# A nanobody against a Campylobacterales RelE/ParE family toxin

The surface covered by the binder was a patch of β-strands and adjoining loops, where charged side chains lay among hydrophobic ones. It belonged to a RelE/ParE family toxin from a type II toxin-antitoxin system of Campylobacterales, and the binder was a nanobody (VHH) of 120 residues. All structures and outcomes here came from a structural model and remain predictions, plausible but untested by experiment.

Target sequence: MYRLEIADYAKSIIAKQNPKNQRLLQSKLDDLEQGNFSGDKALKGRHKGKFRKRAGDFRIIYLKSEEVLLVCVIHIGHRKDIYKD

Starting nanobody: QVQLQESGGGSVQAGGSLRLSCVASGSISSIDIMDWYRQAPGKQRELVAGILFNDSTYYGDFVKGRFTISRDNAKNTVYLQMDSLKPEDTAVYYCAAIDFSGGGDGRVYWGHGTQVTVSS

Structure prediction before any mutation:
Amino acid sequence: MYRLEIADYAKSIIAKQNPKNQRLLQSKLDDLEQGNFSGDKALKGRHKGKFRKRAGDFRIIYLKSEEVLLVCVIHIGHRKDIYKD
Amino acid sequence: QVQLQESGGGSVQAGGSLRLSCVASGSISSIDIMDWYRQAPGKQRELVAGILFNDSTYYGDFVKGRFTISRDNAKNTVYLQMDSLKPEDTAVYYCAAIDFSGGGDGRVYWGHGTQVTVSS
């Protein structure tokens, strides 16, 4: 089991979602806590060190350390918004 | 390379307080997380508290509001204020710094530890 920590900004994004999207996001966050990183992408370039998990139209951006069993979710964004970067 | 030095440990009676400090030096601009861990004899290391680069904090379940992590960026120092200490808090306390800039899992740097002893 990983300890899951969620940055305040990411918590605020979750709180703004409708119940269906909140349940989807929570399901994917539970996967992270269970150490399920299957299908996630290691990011490159300016985002090196971060990982991305898909949750429908959302992307969960996180940091992880197996050594201390920690996952920190640092950003959650809608796929439309992340393309503008 | 990152070097961490803990201080502030010692002996205290139950109900007392201690303030631990962890001073970071070296290539510290890329450190994203500073954590405190503890390890008692015969037990596994466990998370006490952590602080992210954006000052978000988190605590181990056993803390129950008794400890407070904070940071002074001007001094590159992270603090652990420990109040209402119990004999069960007796352990070596370790500072850890995690650098995620290298890709993959974060790289963890450890301090040498500082002993905290709480007597009845």

Positions are numbered sequentially along each chain, without an antibody numbering scheme. Each variant was made from, and compared with, the best design up to that point, called the parent sequence.

## CDR2 and the target's N-terminal strand

The first variant replaced Y with V at position 58, in CDR2, and predicted binding was stronger. The tyrosine had rested against target E5, whereas the smaller valine only grazed R3 and E5. Nearby, binder D35 gained a salt bridge with target R3 and binder L52 moved from target C72 to E5, while binder Y59 lost its backbone hydrogen bond to R3. In CDR3, D105 added contact with target E66. Since valine itself did so little, the benefit probably came from the way its neighbours settled. This variant became the parent sequence.

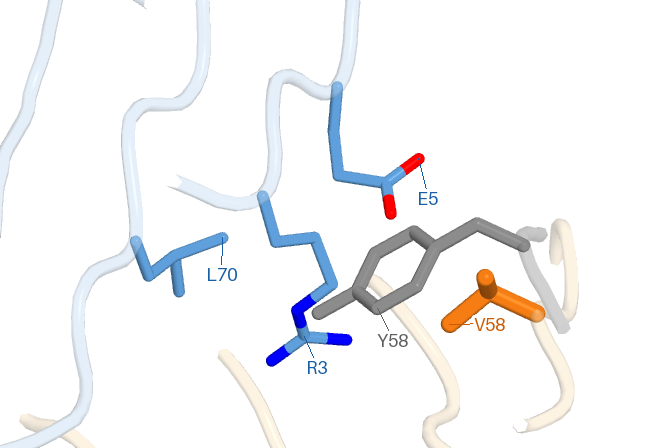
Y to V at position 58 beside target R3, E5 and L70, with the old side chain in gray, the new one in orange and target residues in blue. These views use one predicted model apiece and draw its polar contacts as dashes; some don't hold up in repeat predictions, and the text doesn't count them.

## The CDR loops around the central strands

Three replacements came together next: D to V at position 35 in CDR1, and F to W at position 100 and S to T at position 101 in CDR3. The modelled interaction got weaker. Valine could not keep the salt bridge with target R3. Tryptophan retained the phenylalanine's contacts with target L63 and K64 and added a hydrogen bond to the K64 backbone, while threonine, like serine, only brushed K48. Binder F53 reached target A7, but D105 and G106 lost their hydrogen bonds to the target backbone at E66 and K64. The cost could not be assigned to any one replacement, and the parent was kept.

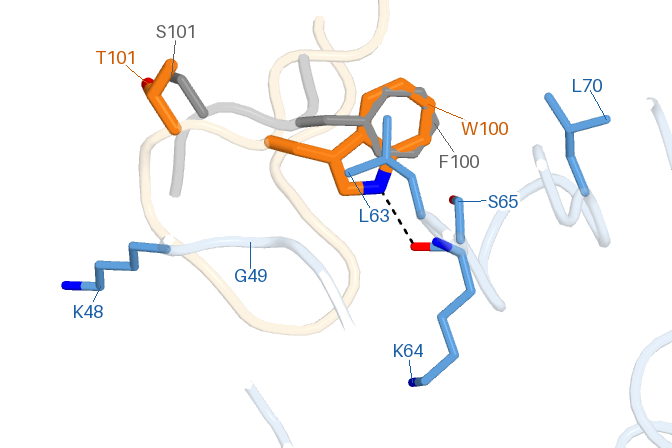
F to W at position 100 and S to T at position 101, with target K48, G49, L63, K64, S65 and L70.

Changing V to N at position 108, in CDR3, was predicted to destabilize the complex severely. Valine had lain against target E67 and V68, the latter also touched by framework residues Y37 and W110 of the binder. A polar amide would plausibly suit this largely nonpolar cluster poorly. The variant could not be placed reliably on the target, however, so its contacts were unknown.

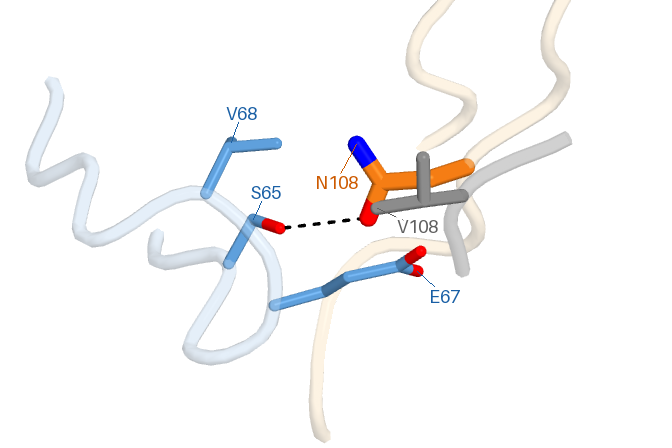
V to N at position 108, with target S65, E67 and V68.

With G to S at position 103, also in CDR3, the modelled interaction got stronger. Both residues made only glancing contact with target K48 and G49, so the contacts did not explain the gain. Serine may have restricted a flexible, glycine-rich loop. It was carried forward, giving a parent sequence with V58 and S103.

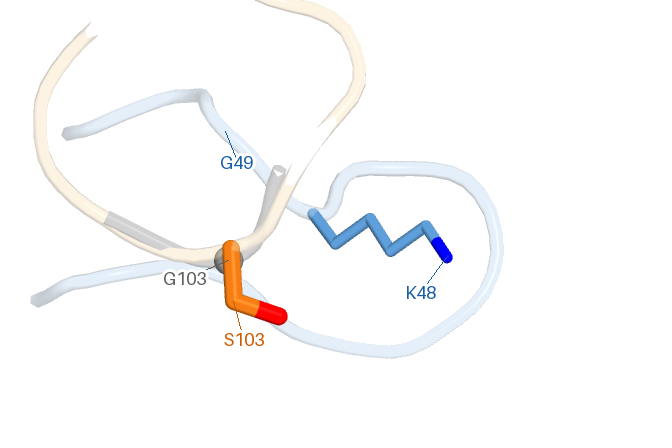
G to S at position 103, next to target K48 and G49.

Replacing S with Y at position 56, in CDR2, left predicted binding essentially unchanged. Neither side chain made lasting contact with the target, so in this setting the ring apparently had nothing to engage. The parent kept its serine.

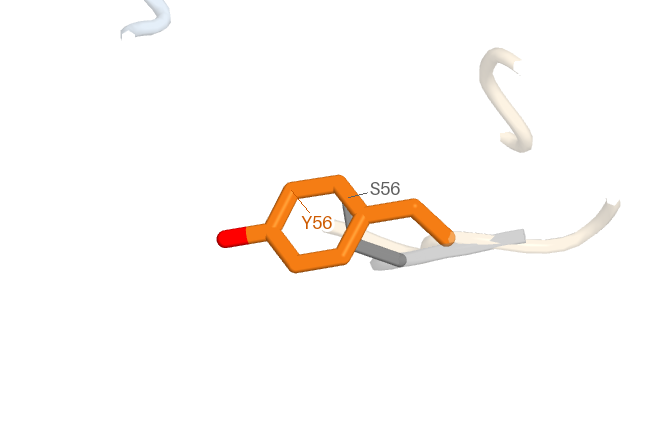
S to Y at position 56, with no target residue close enough to be drawn.

## CDR3 and the target's K64 to E66 segment

G to V at position 104 made predicted binding much weaker. Glycine had skimmed target G49 and F51. Valine pressed more fully against F51, and binder F100 gained contact with target C72, but the parent's backbone hydrogen bond between binder G102 and target G49 disappeared. A β-branched residue allows fewer backbone shapes than glycine, and the added hydrophobic contact may have come at the expense of the loop's fit.

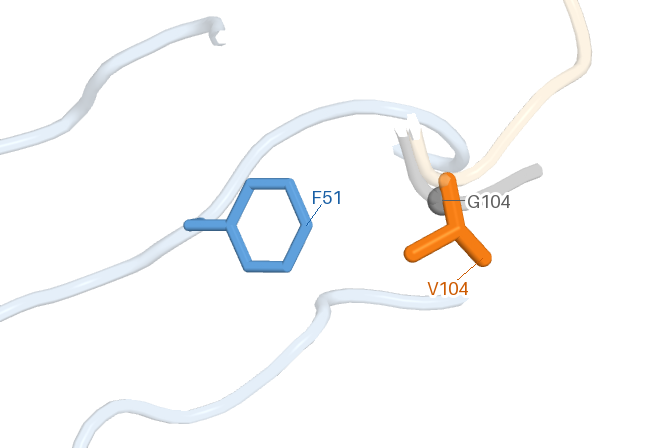
G to V at position 104, beside target F51.

The next variant carried D to S at position 105, and the modelled interaction weakened sharply. The aspartate had lain along target K64, S65 and E66, forming a salt bridge with K64 and a hydrogen bond to the E66 backbone, despite the like charge of the E66 side chain nearby. The short, neutral serine made neither bond and hardly reached K64 or E66. The G102 bond to target G49 went too, suggesting that the aspartate helped position the whole loop.

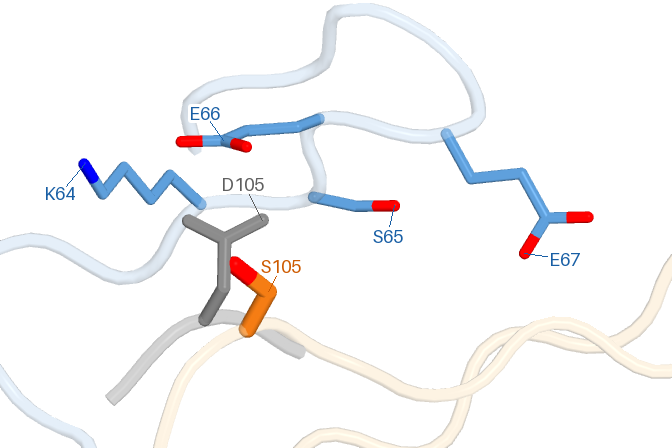
D to S at position 105, with target K64, S65, E66 and E67.

F to I at position 53 and V to N at position 58, both in CDR2, were combined with D to N at position 105. Predicted binding was far weaker. Isoleucine lost the contacts that the phenylalanine ring had made with target L63 and C72, while N58 settled against E5. N105, similar to aspartate in shape but uncharged, kept contact with E66 without the salt bridge or hydrogen bond. Binder F100 picked up target L70 and C72, and G102 lost its bond to G49. The result fitted a need for charge at position 105, although the CDR2 replacements could also have contributed.

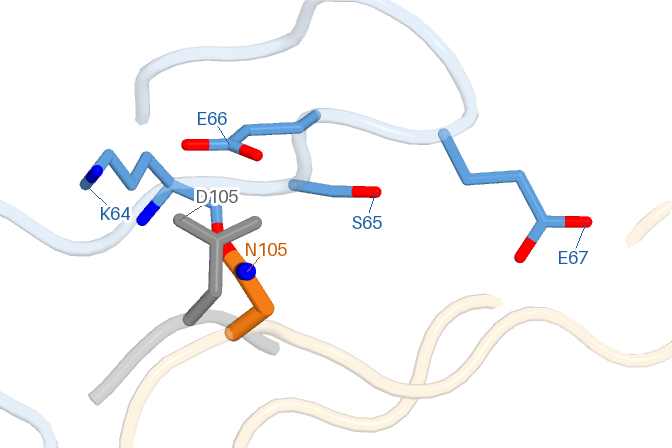
D to N at position 105, with target K64, S65, E66 and E67.

A replacement of G with E at position 106 was predicted to destabilize the complex greatly. Glycine had formed a main-chain hydrogen bond with target K64, whereas glutamate leaned on S65 instead. Binder D105 lost both its salt bridge with K64 and its contact with S65, and G102 lost its bond to G49, while F100 gained target S65 and C72. A long side chain probably prevented the two backbones from approaching closely, and another acid may have been unwelcome near target E66 and E67.

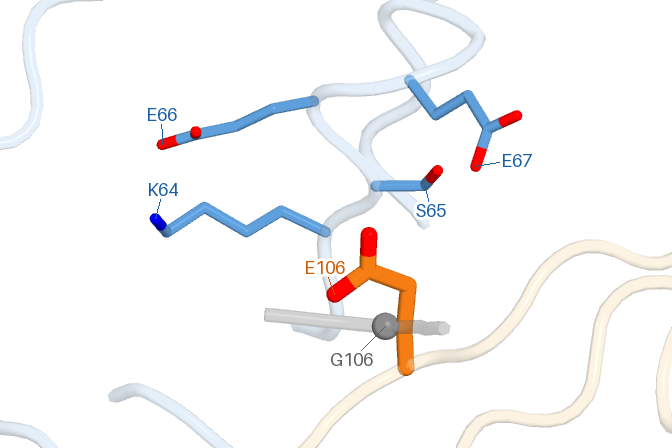
G to E at position 106, with target K64, S65, E66 and E67.

## The hydrophobic face around target L63, L70 and C72

When I was changed to L at position 33, in CDR1, the modelled interaction got weaker. Both isomers touched target L70 and C72 only lightly, and the contacts offered no explanation. The β-branched isoleucine may simply have fitted its surroundings in the nanobody better.

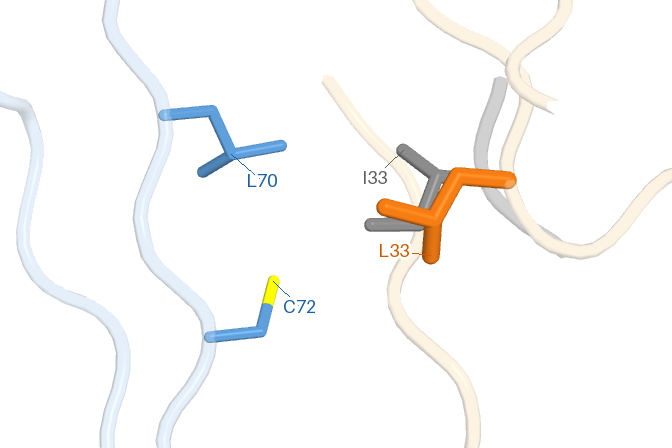
I to L at position 33, near target L70 and C72.

Another variant joined F to N at position 53, F to E at position 100 and D to L at position 105. Its predicted binding was much weaker, and no trustworthy arrangement of the complex emerged. In the parent, the two phenylalanines had both met target L63, with F53 also reaching C72 and F100 reaching K64. The variant put polar groups in place of these rings and a hydrocarbon in place of the acid that paired with K64. Each was a plausible mismatch, but their effects could not be separated.

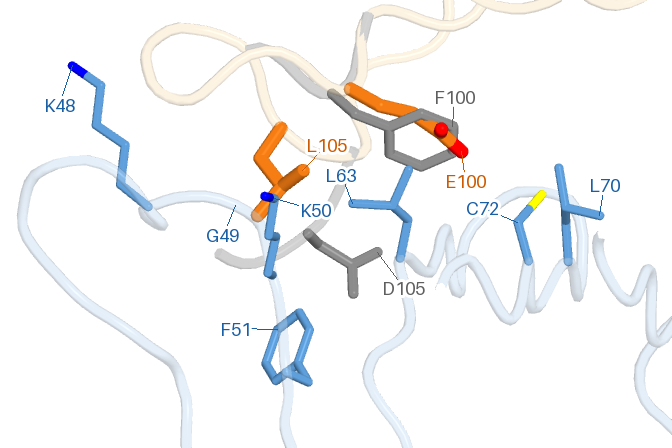
D to L at position 105 and F to E at position 100, laid onto the parent's pose, with target K48, G49, K50, F51, L63, L70 and C72.

F to W at position 100, now on its own, weakened the modelled interaction considerably. The larger ring kept target L63 and K64, extended to L70 and C72, and made a hydrogen bond to the K64 backbone. Yet binder G102 lost its bond to target G49. Both variants containing W100 had given up backbone bonds elsewhere in CDR3, which suggested that the indole gained its contacts by displacing the loop.

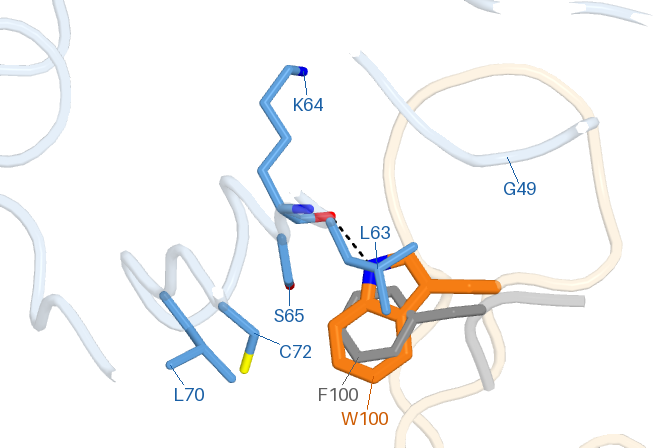
F to W at position 100, with target G49, L63, K64, S65, L70 and C72.

## CDR2 and CDR3 on either side of the patch

Changing V back to Y at position 58 made predicted binding far weaker. Tyrosine again rested on target E5, where valine had only grazed R3 and E5, but binder F53 lost target C72 and G102 lost its bond to G49. This agreed with the first variant, and suggested that tyrosine here shifted how the nanobody sat on the target.

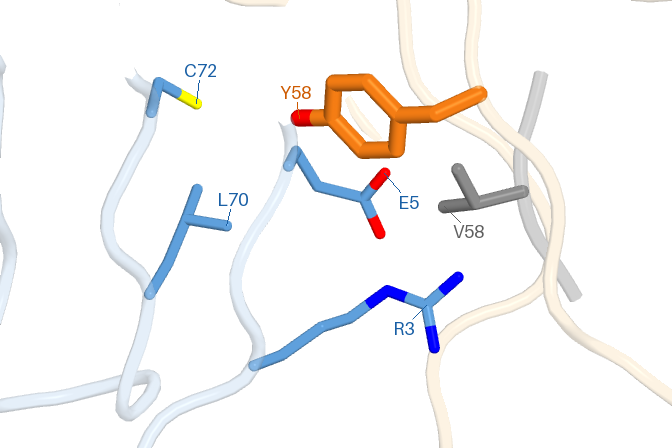
V to Y at position 58, with target R3, E5, L70 and C72.

V to A at position 58 made no appreciable difference to the modelled interaction. Alanine brushed target R3 and E5 much as valine had, and the loss of contact between binder F53 and target C72 carried no evident cost. Valine's extra methyl groups therefore seemed to contribute little, and the parent sequence stayed as it was.

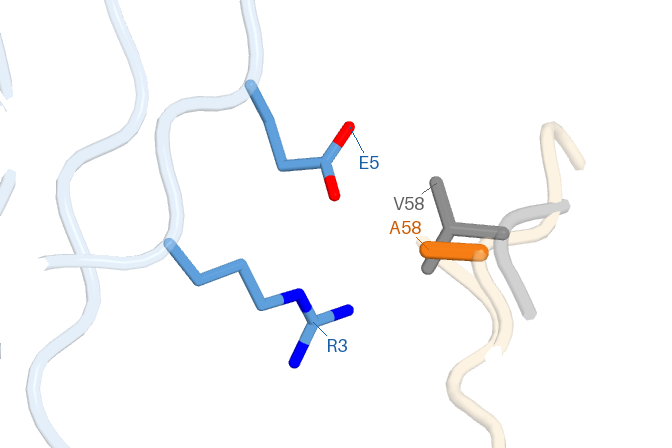
V to A at position 58, beside target R3 and E5.

For D to G at position 105, the prediction was a strongly destabilized complex. Without a side chain, the residue lost the salt bridge with target K64 and the hydrogen bond to the E66 backbone, retaining only a faint touch on K64. Binder F100 gained target C72, and G102 again lost its bond to G49. As with serine, removing the acid relieved any repulsion from E66, but this apparently counted for much less than the lost bonds.

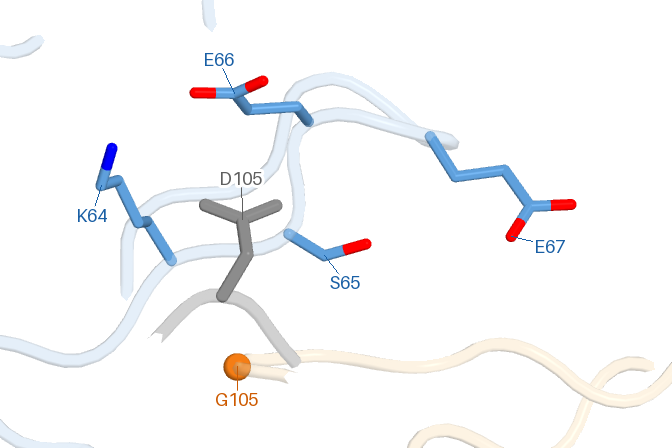
D to G at position 105, with target K64, S65, E66 and E67.

After S was replaced with Q at position 101, predicted binding dropped steeply. Serine had just reached target K48, and the longer glutamine found no stable partner. Binder F100 gained target C72, but D105 lost its salt bridge with K64. The damage was probably indirect, through a change in loop shape that pulled the acid from its partner.

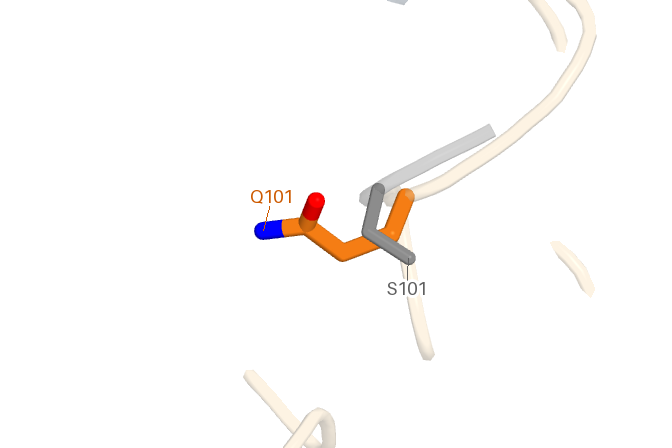
S to Q at position 101, with no target residue near enough to be shown.

S to Y at position 56, V to W at position 58 and S to G at position 103 were then introduced together, and were predicted to stabilize the complex. Where serine had made no lasting contact, Y56 lay along target I6, A7 and D8 and formed hydrogen bonds to E5 and the I6 backbone. W58 spread across R3, E5 and L70, while G103 touched K48 and G49 as lightly as serine had. Binder I33 closed onto target L70, and L52 moved from E5 to C72 and I74. The salt bridge between binder D35 and target R3 was lost, as was the contact of F53 with C72.

Y56 alone had changed nothing, and serine had earlier been preferred at position 103, so the two aromatic residues may have worked together to seat CDR2 along the target's N-terminal strand. W58 was never tested alone, however, and no single replacement could be credited. All three were carried forward.

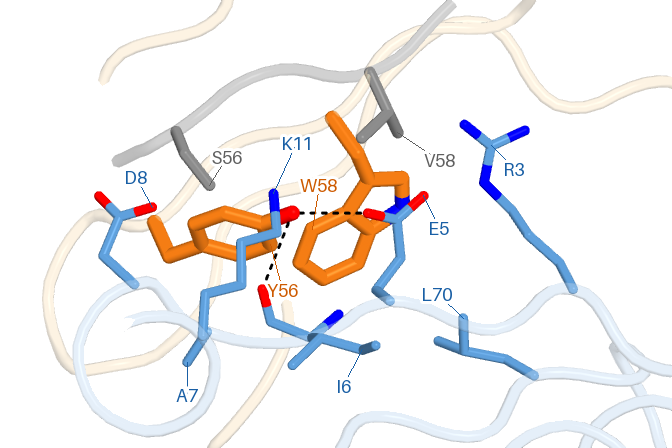
S to Y at position 56 and V to W at position 58, with target R3, E5, I6, A7, D8, K11 and L70.

## What the predictions favored on this target

That variant was the best overall, with a confidently modelled interface and much stronger predicted binding than the starting nanobody. Because position 103 had returned to glycine, it differed from the start only by Y56 and W58.

Final nanobody: QVQLQESGGGSVQAGGSLRLSCVASGSISSIDIMDWYRQAPGKQRELVAGILFNDYTWYGDFVKGRFTISRDNAKNTVYLQMDSLKPEDTAVYYCAAIDFSGGGDGRVYWGHGTQVTVSS

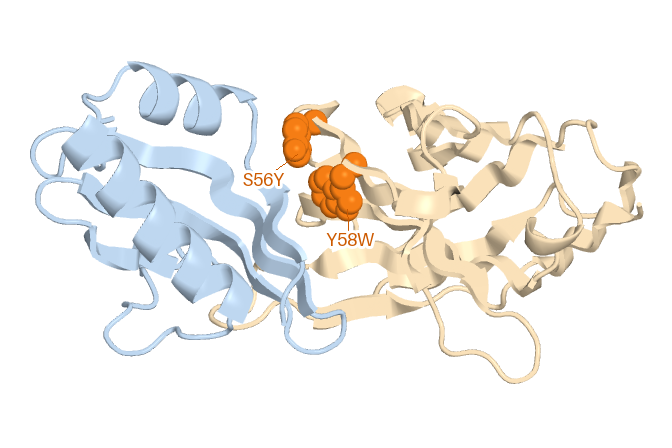
The whole final complex, with the target in pale blue, the binder in pale orange and the side chains that differ from the start as orange spheres.

In CDR3, the predictions favored an aspartate at position 105 to pair with target K64 and bond to the E66 backbone, with glycines on either side and a small serine at position 101. They preferred phenylalanine to tryptophan at position 100, against target L63 and K64. They also favored nonpolar valine at position 108, which joined framework Y37 and W110 around target V68.

Across the patch, binder I33, L52 and F53 provided hydrophobic cover for target L70, C72 and I74. Along the target's stretch from R3 to D8, the best design used Y56 and W58 together, combining broad ring contacts with tyrosine's hydrogen bonds. With serine at position 56, a small valine or alanine at position 58 was preferable to tyrosine.

The predictions argued against removing the acid at position 105, putting asparagine at position 108, swapping I33 for leucine, or introducing the bulkier residues tried at positions 100, 101, 104 and 106. Extra contact at one residue was a poor guide to predicted binding when it disturbed the bonds holding CDR3 against the target.